Our target is a DUF6894 domain-containing protein from Sphingomonas: MLRYFFYIRDGQTFVDLQGTELADIHAAKREAVQFAGHLLSDQPDTAWDGTKWVLRVTDANDLTLFSLTFFATDGAVNCH

And here is the antibody Fv we start from: VH: EVQLVESGGGLIQPGGSLRLSCSASEFTLSTNTMTWVRQAPGKGLEWVSIIYLGGSTNYADSVKGRFSISRDDSRNTLYLQMNSLRAEDTAVYYCARLAGLIETEDGPIGDEIWGQGTMVTVSS VL: QSALTQPPSASGSPGQSVTISCTGTRSDFGDLEYVSWYQQHPGKAPKLIISEREYRASGVPARFSGSKSGNRASLTVSGLQTEDEADYYCSSYDSSSSLRVFGTGTKVTVL

Backbone model:
Amino acid sequence: MLRYFFYIRDGQTFVDLQGTELADIHAAKREAVQFAGHLLSDQPDTAWDGTKWVLRVTDANDLTLFSLTFFATDGAVNCH
Amino acid sequence: EVQLVESGGGLIQPGGSLRLSCSASEFTLSTNTMTWVRQAPGKGLEWVSIIYLGGSTNYADSVKGRFSISRDDSRNTLYLQMNSLRAEDTAVYYCARLAGLIETEDGPIGDEIWGQGTMVTVSS
Amino acid sequence: QSALTQPPSASGSPGQSVTISCTGTRSDFGDLEYVSWYQQHPGKAPKLIISEREYRASGVPARFSGSKSGNRASLTVSGLQTEDEADYYCSSYDSSSSLRVFGTGTKVTVL
């Protein structure tokens, strides 16, 4: 069992004080995707607020192991 | 107001089953780490089970294989299914939302929130 | 087989300080990790009051403080008041457990 710590979005930080005990990094990646899915489903307007969403996952020594980035862009209209 | 309310406790015979519920008000369960803690009468506290941010679960060794934590996002409710109950499972059962920081280190901290508990008595 | 041992009781007069210890009891219980302290009044749910990573619950005064060194942690309650009379539990990770564990608990009495 290893502990992973989940942090969310630039300018706002969700700090996981207790940590999440999971078997390995593959489990941590699945957990991160599931958590991101819950967050987006709960707050569907957040993708359109003009900022990137970054979910950063660390070990107990604050070493970043991986990140997920979510963003939405409008289509562009070219004017020439 | 942010609240947790447990229900479903009662008197049951050894070997029986019981499902506890924990209803959350004014916050979303599925984006928080949730836990069950129990306390036998006159005794200390014991961590029972946890469900993490992405839905992964862990259990105390004393309840593995017998208890199952789950949540229903549409009802914003946490459950503890307790099977093969034993006398030593007699306790008040609390649900709780674990603490976390919502903003940067200068912002407010989302507090750990506990329900009032529900009593489970396993006796002949 | 309690993994974290606390004194069963502690007492002090109003205005004094009380310190509660929390000690890992097994030889393989390394440094305590993510120590947290809970307060429980009779008939009430526990309340997390302070923990590592600079957590302090809303409304908990600065007269509650924690420290940790190796396999031992301490909670100090200074300026003791009558509402501080309660049971206090520490909690930490235990390498032999799937979950965190609670200490044995300390009843604090205000004289």

Numbering runs sequentially along each chain. Antibody residues always carry VH or VL, and unmarked residues are the target's. The structures and binding effects I describe, however believable, are computed rather than measured.

Now the site. CDR-H1 lies against a helix at His38, Leu39 and Asp42. CDR-H2 hydrogen-bonds to Glu31 and reaches Phe6, Phe14 and Phe35. CDR-H3 pairs its backbone with a strand at Thr13 and Val15, while VL covers Arg3, Phe5 and Leu17.

We begin with VH Y52Q/G54A/L101E. The tyrosine rests on Thr20 and Glu21, the glycine backbone bonds to Glu31, and the leucine backbone pairs with Val15. The predicted loss is large. No reliable binding mode emerges, so we can only suspect that trading nonpolar surface for polar groups is costly.

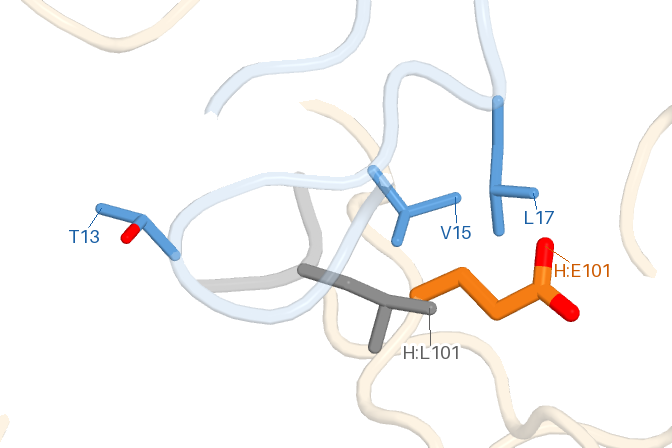
VH L101E near Thr13, Val15 and Leu17, with the old side chain gray, the new one orange and target residues blue. Here and below, any dashes link polar atoms that lie close in one sampled model; the text follows the consensus of the predictions, so the two can differ.

Next is VH N58K/I102T. The asparagine bonds to the Glu21 backbone, and the isoleucine lies against Phe14. This design ranks worse than the current lead, still our starting antibody. The lysine only grazes Met1 and Glu21, and the threonine contacts Thr13 instead of Phe14. VL Glu33 also loses its salt bridge to Arg3, and VL Tyr93 its bond to Gln18, so several losses probably add up.

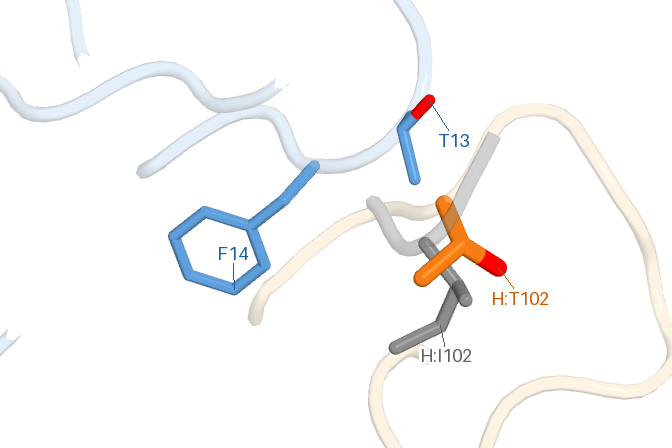
VH I102T beside Thr13 and Phe14.

In VH A99P/E103K, we replace an alanine that brushes Leu17 and a glutamate whose backbone pairs with Thr13. The result is a far poorer predicted binder, with no dependable placement. Proline may distort the loop, but we cannot separate that from the charge reversal.

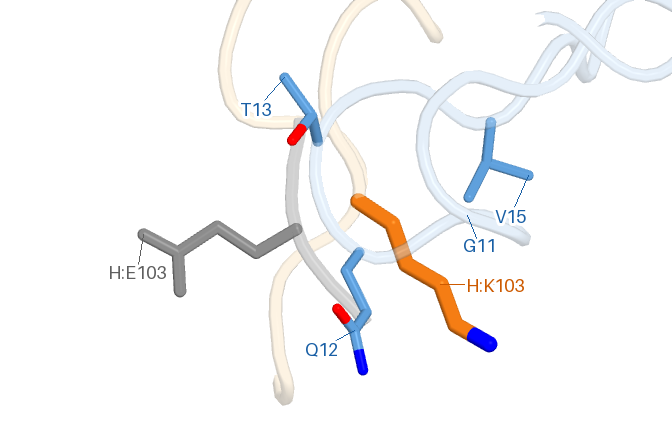
VH E103K near Gln12, Thr13 and Val15.

Now take VH S56T/L101D/T104I. The serine holds Glu31 through both backbone and side chain, the leucine pairs with Val15, and the threonine has no steady partner. The predicted effect is strongly negative. VH Thr56 reaches Leu22 but loses its backbone bond to Glu31, VH Asp101 no longer pairs with Val15, and VH Ile104 hardly meets Thr13. New contacts elsewhere apparently cannot replace those backbone bonds.

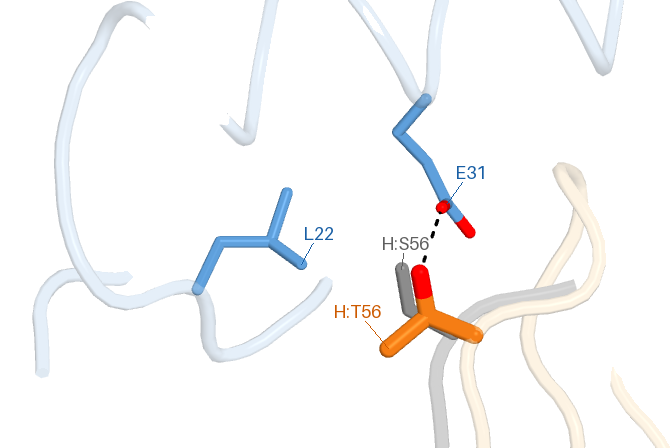
VH S56T with Leu22 and Glu31.

VH G54P/G100A with VL R100Y changes a glycine bonded to Glu31, another that skims Val15 and Leu17, and an arginine just touching Gln18. It ranks far worse, and its binding mode is uncertain. Proline has no backbone NH to offer Glu31, which may contribute.

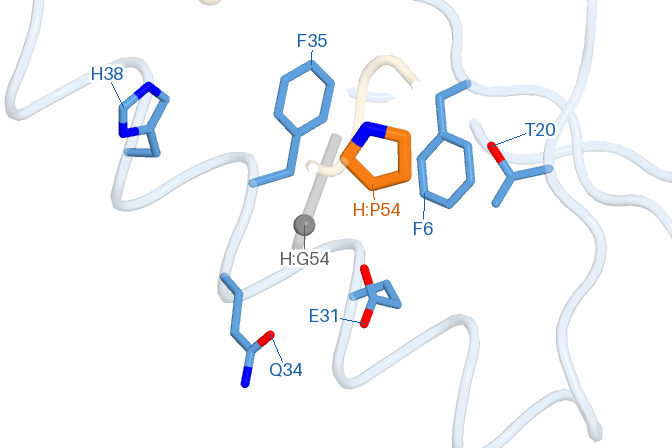
VH G54P near Glu31, Gln34, Phe35 and His38.

What about VH Y52K with VL S98T? The tyrosine covers Thr20 and Glu21, while the serine barely reaches Glu21. The pair is expected to reduce affinity sharply. Without a trustworthy structure, I can only suggest that a positive charge near Glu21 is no substitute for the ring.

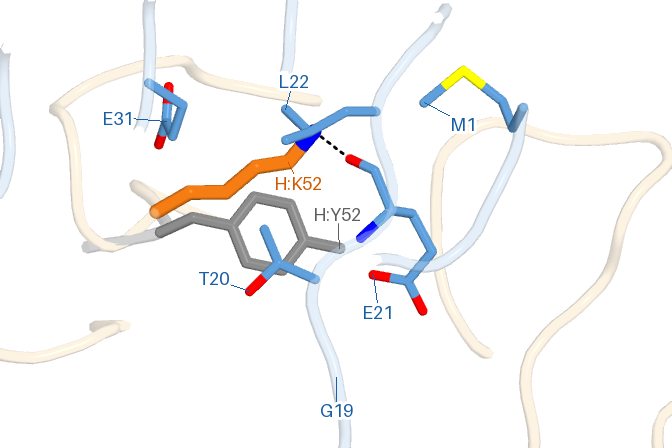
VH Y52K near Thr20, Glu21 and Glu31.

VH T28V/T31V/L98I replaces a threonine on Asp42, another on His38 and Leu39, and a leucine on Gln18. We get a poorer predicted binder. All the new side chains keep the same partners, so the local contacts do not explain it, though VL Tyr93 loses its bond to the Gln18 backbone.

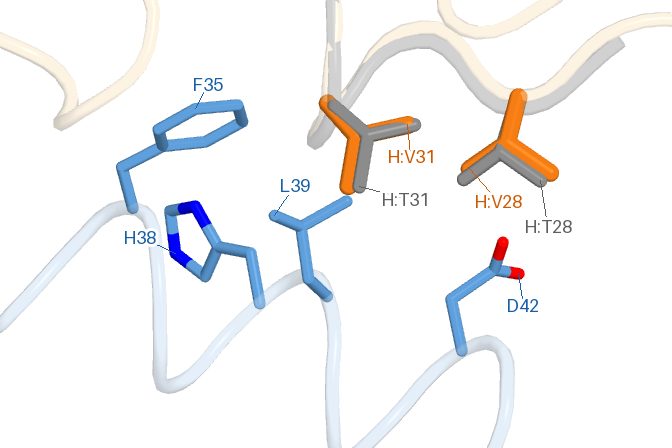
VH T28V/T31V against His38, Leu39 and Asp42.

With VH Y52D and VL R100Q, we revisit the tyrosine on Thr20 and Glu21 and the arginine at the edge of Gln18. This brings a large predicted loss. No convincing complex forms, perhaps because aspartate both removes the ring and brings negative charge toward Glu21.

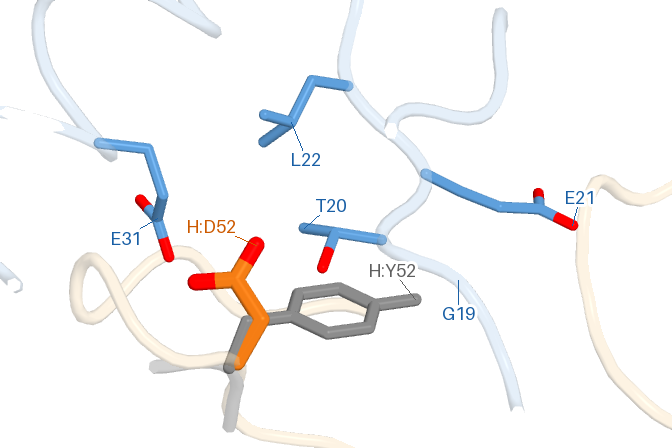
VH Y52D, laid onto the current lead's pose, near Thr20, Glu21 and Glu31.

The next design combines VH T31H/S56N with VL E33Y. The threonine sits on His38 and Leu39, the serine bonds to Glu31, and the glutamate forms a salt bridge with Arg3. It ranks much worse and cannot be placed with confidence. Each replacement is larger, so crowding is one possibility.

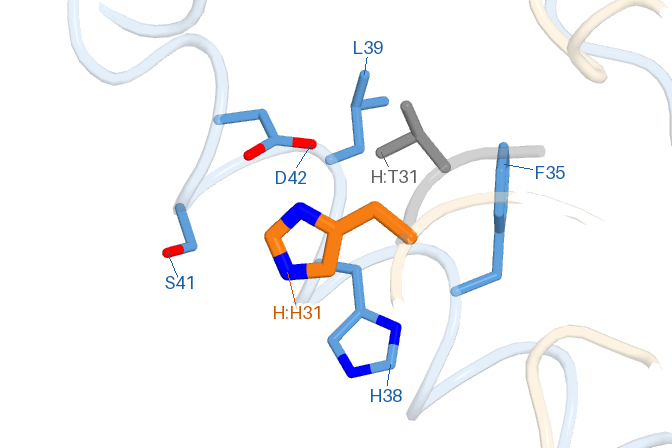
VH T31H near His38, Leu39 and Asp42.

Within CDR-H3, VH L98Y/I102H/T104S changes the leucine on Gln18, the isoleucine on Phe14 and a threonine with no stable contact. The predicted effect is very negative. The geometry is unresolved, though aliphatic side chains may simply fit here better than polar rings.

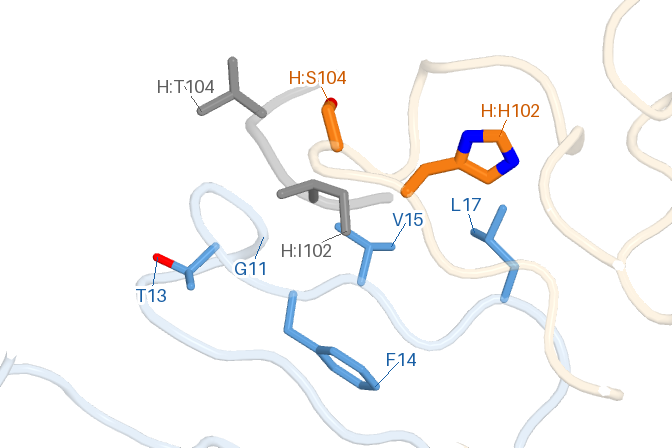
VH I102H/T104S near Thr13, Phe14 and Val15.

Consider VH T33Y/G100S. The threonine has no steady contact, and the glycine only skims Val15 and Leu17. This design is a better predicted binder and becomes the current lead. VH Tyr33 lies across Asp16, Gln18 and Gly19 and hydrogen-bonds to Asp16 and Thr20. VH Ser100 meets Phe14, and the VH Ala99 backbone gains a bond to Gln18. Together, the substitutions probably fill unused space, with tyrosine offering this loop both a flat surface and a hydroxyl.

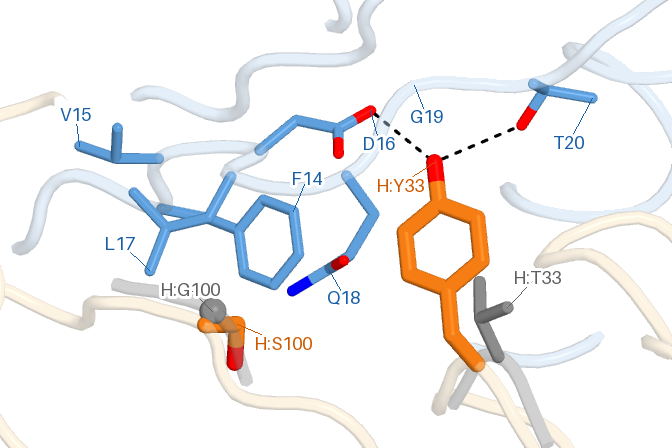
VH T33Y/G100S with Phe14, Asp16, Gln18, Gly19 and Thr20.

On that background come VH G54N and VL Y93D. The glycine bonds to Glu31, while the tyrosine leans on Arg3 and Glu21, bonding to the latter. The predicted loss is large, with no reliable structure. Every design replacing this glycine has fared similarly, suggesting little room for a side chain, though none changes it alone.

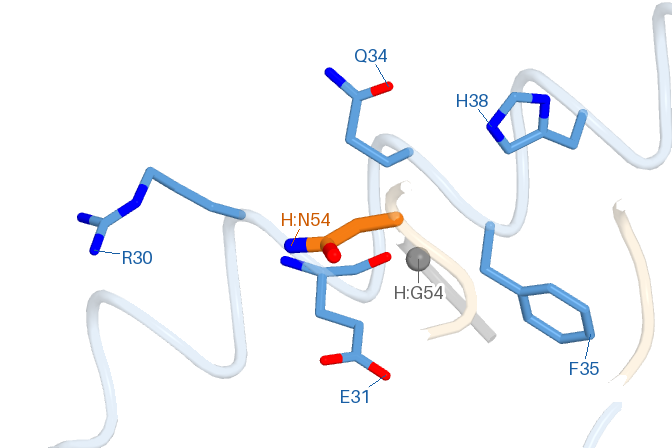
VH G54N near Glu31, Gln34 and Phe35.

VH T28S/S30R/E103I alters a threonine against Asp42, a serine against His38 and the glutamate paired with Thr13. It is expected to enhance affinity, and we carry it forward. VH Ser28 now hydrogen-bonds to Asp42, and VH Arg30 adds a salt bridge to that acid while still holding His38. VH Ile103 keeps the backbone pairing and rests on Gln12 and Thr13. Complementary charge and a strand-favoring side chain plausibly outweigh a lost bond from VH Arg71 to His38.

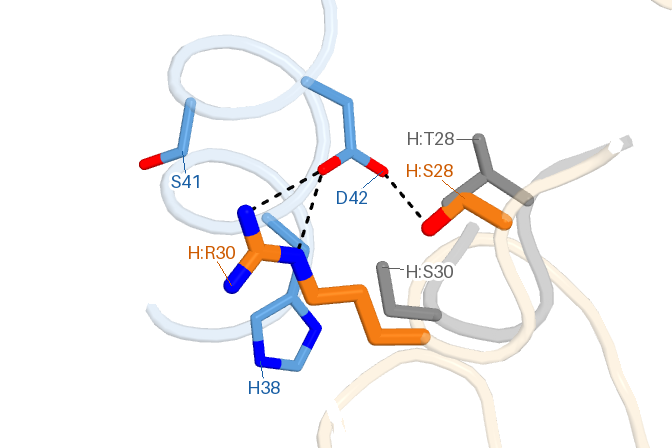
VH T28S/S30R with His38, Ser41 and Asp42.

Now VH Y33I/A99V with VL Y93E. The VH tyrosine spans the stretch from Asp16 to Thr20, the alanine backbone bonds to Gln18, and the VL tyrosine touches Arg3 and Glu21. This ranks far worse than the current lead. VH Val99 adds contact with Leu17, but VH Ile33 retains only Gln18. VL Glu93 bridges to Arg3 yet sits near the like-charged Glu21. Lost hydrogen bonds and repulsion are both likely contributors.

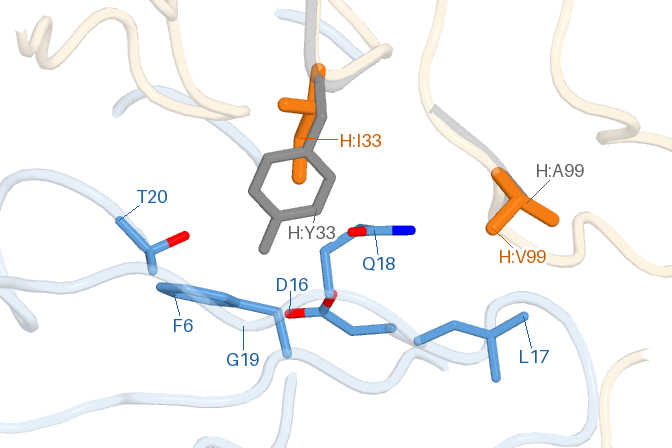
VH Y33I/A99V near Asp16, Leu17, Gln18 and Thr20.

In VH L53I/S56F with VL R53K, the leucine starts out on Phe6, Phe14 and Phe35, the serine on Glu31, and the arginine on Phe5 and Tyr7. We get a much poorer predicted binder. VH Ile53 misses Phe6, and although VH Phe56 reaches Leu22, Glu31 loses its bonds from the serine hydroxyl and VH Gly55. VL Lys53 keeps the bond to Tyr7, so I suspect the looser CDR-H2 fit.

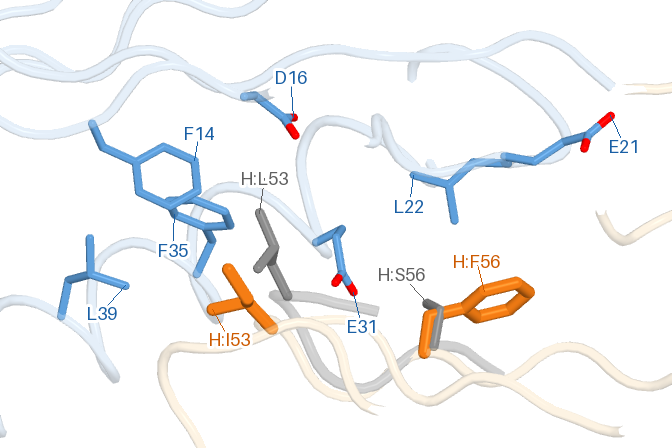
VH L53I/S56F with Phe14, Leu22, Glu31 and Phe35.

Then we have VH G110V with VL Y55L/Y93L. In the current lead, neither VH Gly110 nor VL Tyr55 touches the target steadily, while VL Tyr93 rests on Arg3 and Glu21. The predicted effect is positive, and the substitutions stay. VH Val110 and VL Leu55 both settle against Leu17, and VL Leu93 keeps contact with Arg3. Covering the hydrophobic Leu17 probably offsets losses elsewhere, including the VH Leu53 backbone bond to His38.

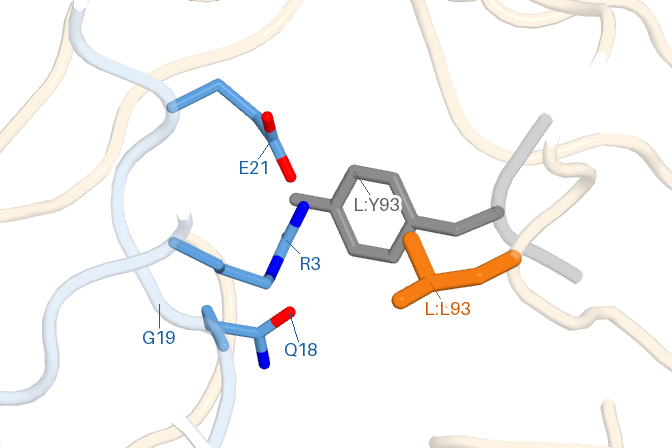
VL Y93L near Arg3, Gln18 and Glu21.

That design is the best overall and a far better predicted binder than the start. It carries VH T28S/S30R/T33Y/G100S/E103I/G110V and VL Y55L/Y93L: VH: EVQLVESGGGLIQPGGSLRLSCSASEFSLRTNYMTWVRQAPGKGLEWVSIIYLGGSTNYADSVKGRFSISRDDSRNTLYLQMNSLRAEDTAVYYCARLASLIITEDGPIVDEIWGQGTMVTVSS VL: QSALTQPPSASGSPGQSVTISCTGTRSDFGDLEYVSWYQQHPGKAPKLIISERELRASGVPARFSGSKSGNRASLTVSGLQTEDEADYYCSSLDSSSSLRVFGTGTKVTVL

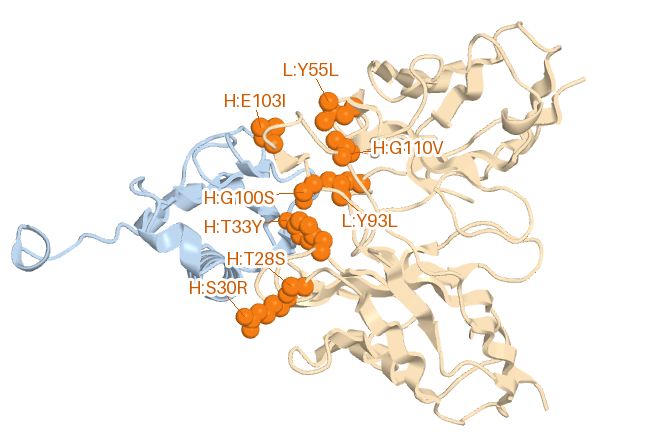
The final complex, with the target pale blue, the antibody pale orange and the substituted side chains as orange spheres.

So what does this target want? Substitutions always came in groups, so individual preferences are inferences. The predictions favor a compact VH Gly54, Gly55 and Ser56 turn donating hydrogen bonds to Glu31, preceded by an aromatic ring at VH 52 and a leucine at VH 53 for the phenylalanine cluster. They favor hydrophobic residues at VH 101 to 103, with the backbone paired to Thr13 and Val15. Around that core, they favor tyrosine at VH 33 for Asp16 and Thr20, a hydroxyl at VH 28 and a positive charge at VH 30 for Asp42, and aliphatic side chains at VH 110 and VL 55 for Leu17. They disfavor designs that enlarge the turn at Glu31, remove the rings at VH 33 or 52, or put an acid at VH 101 or VL 93.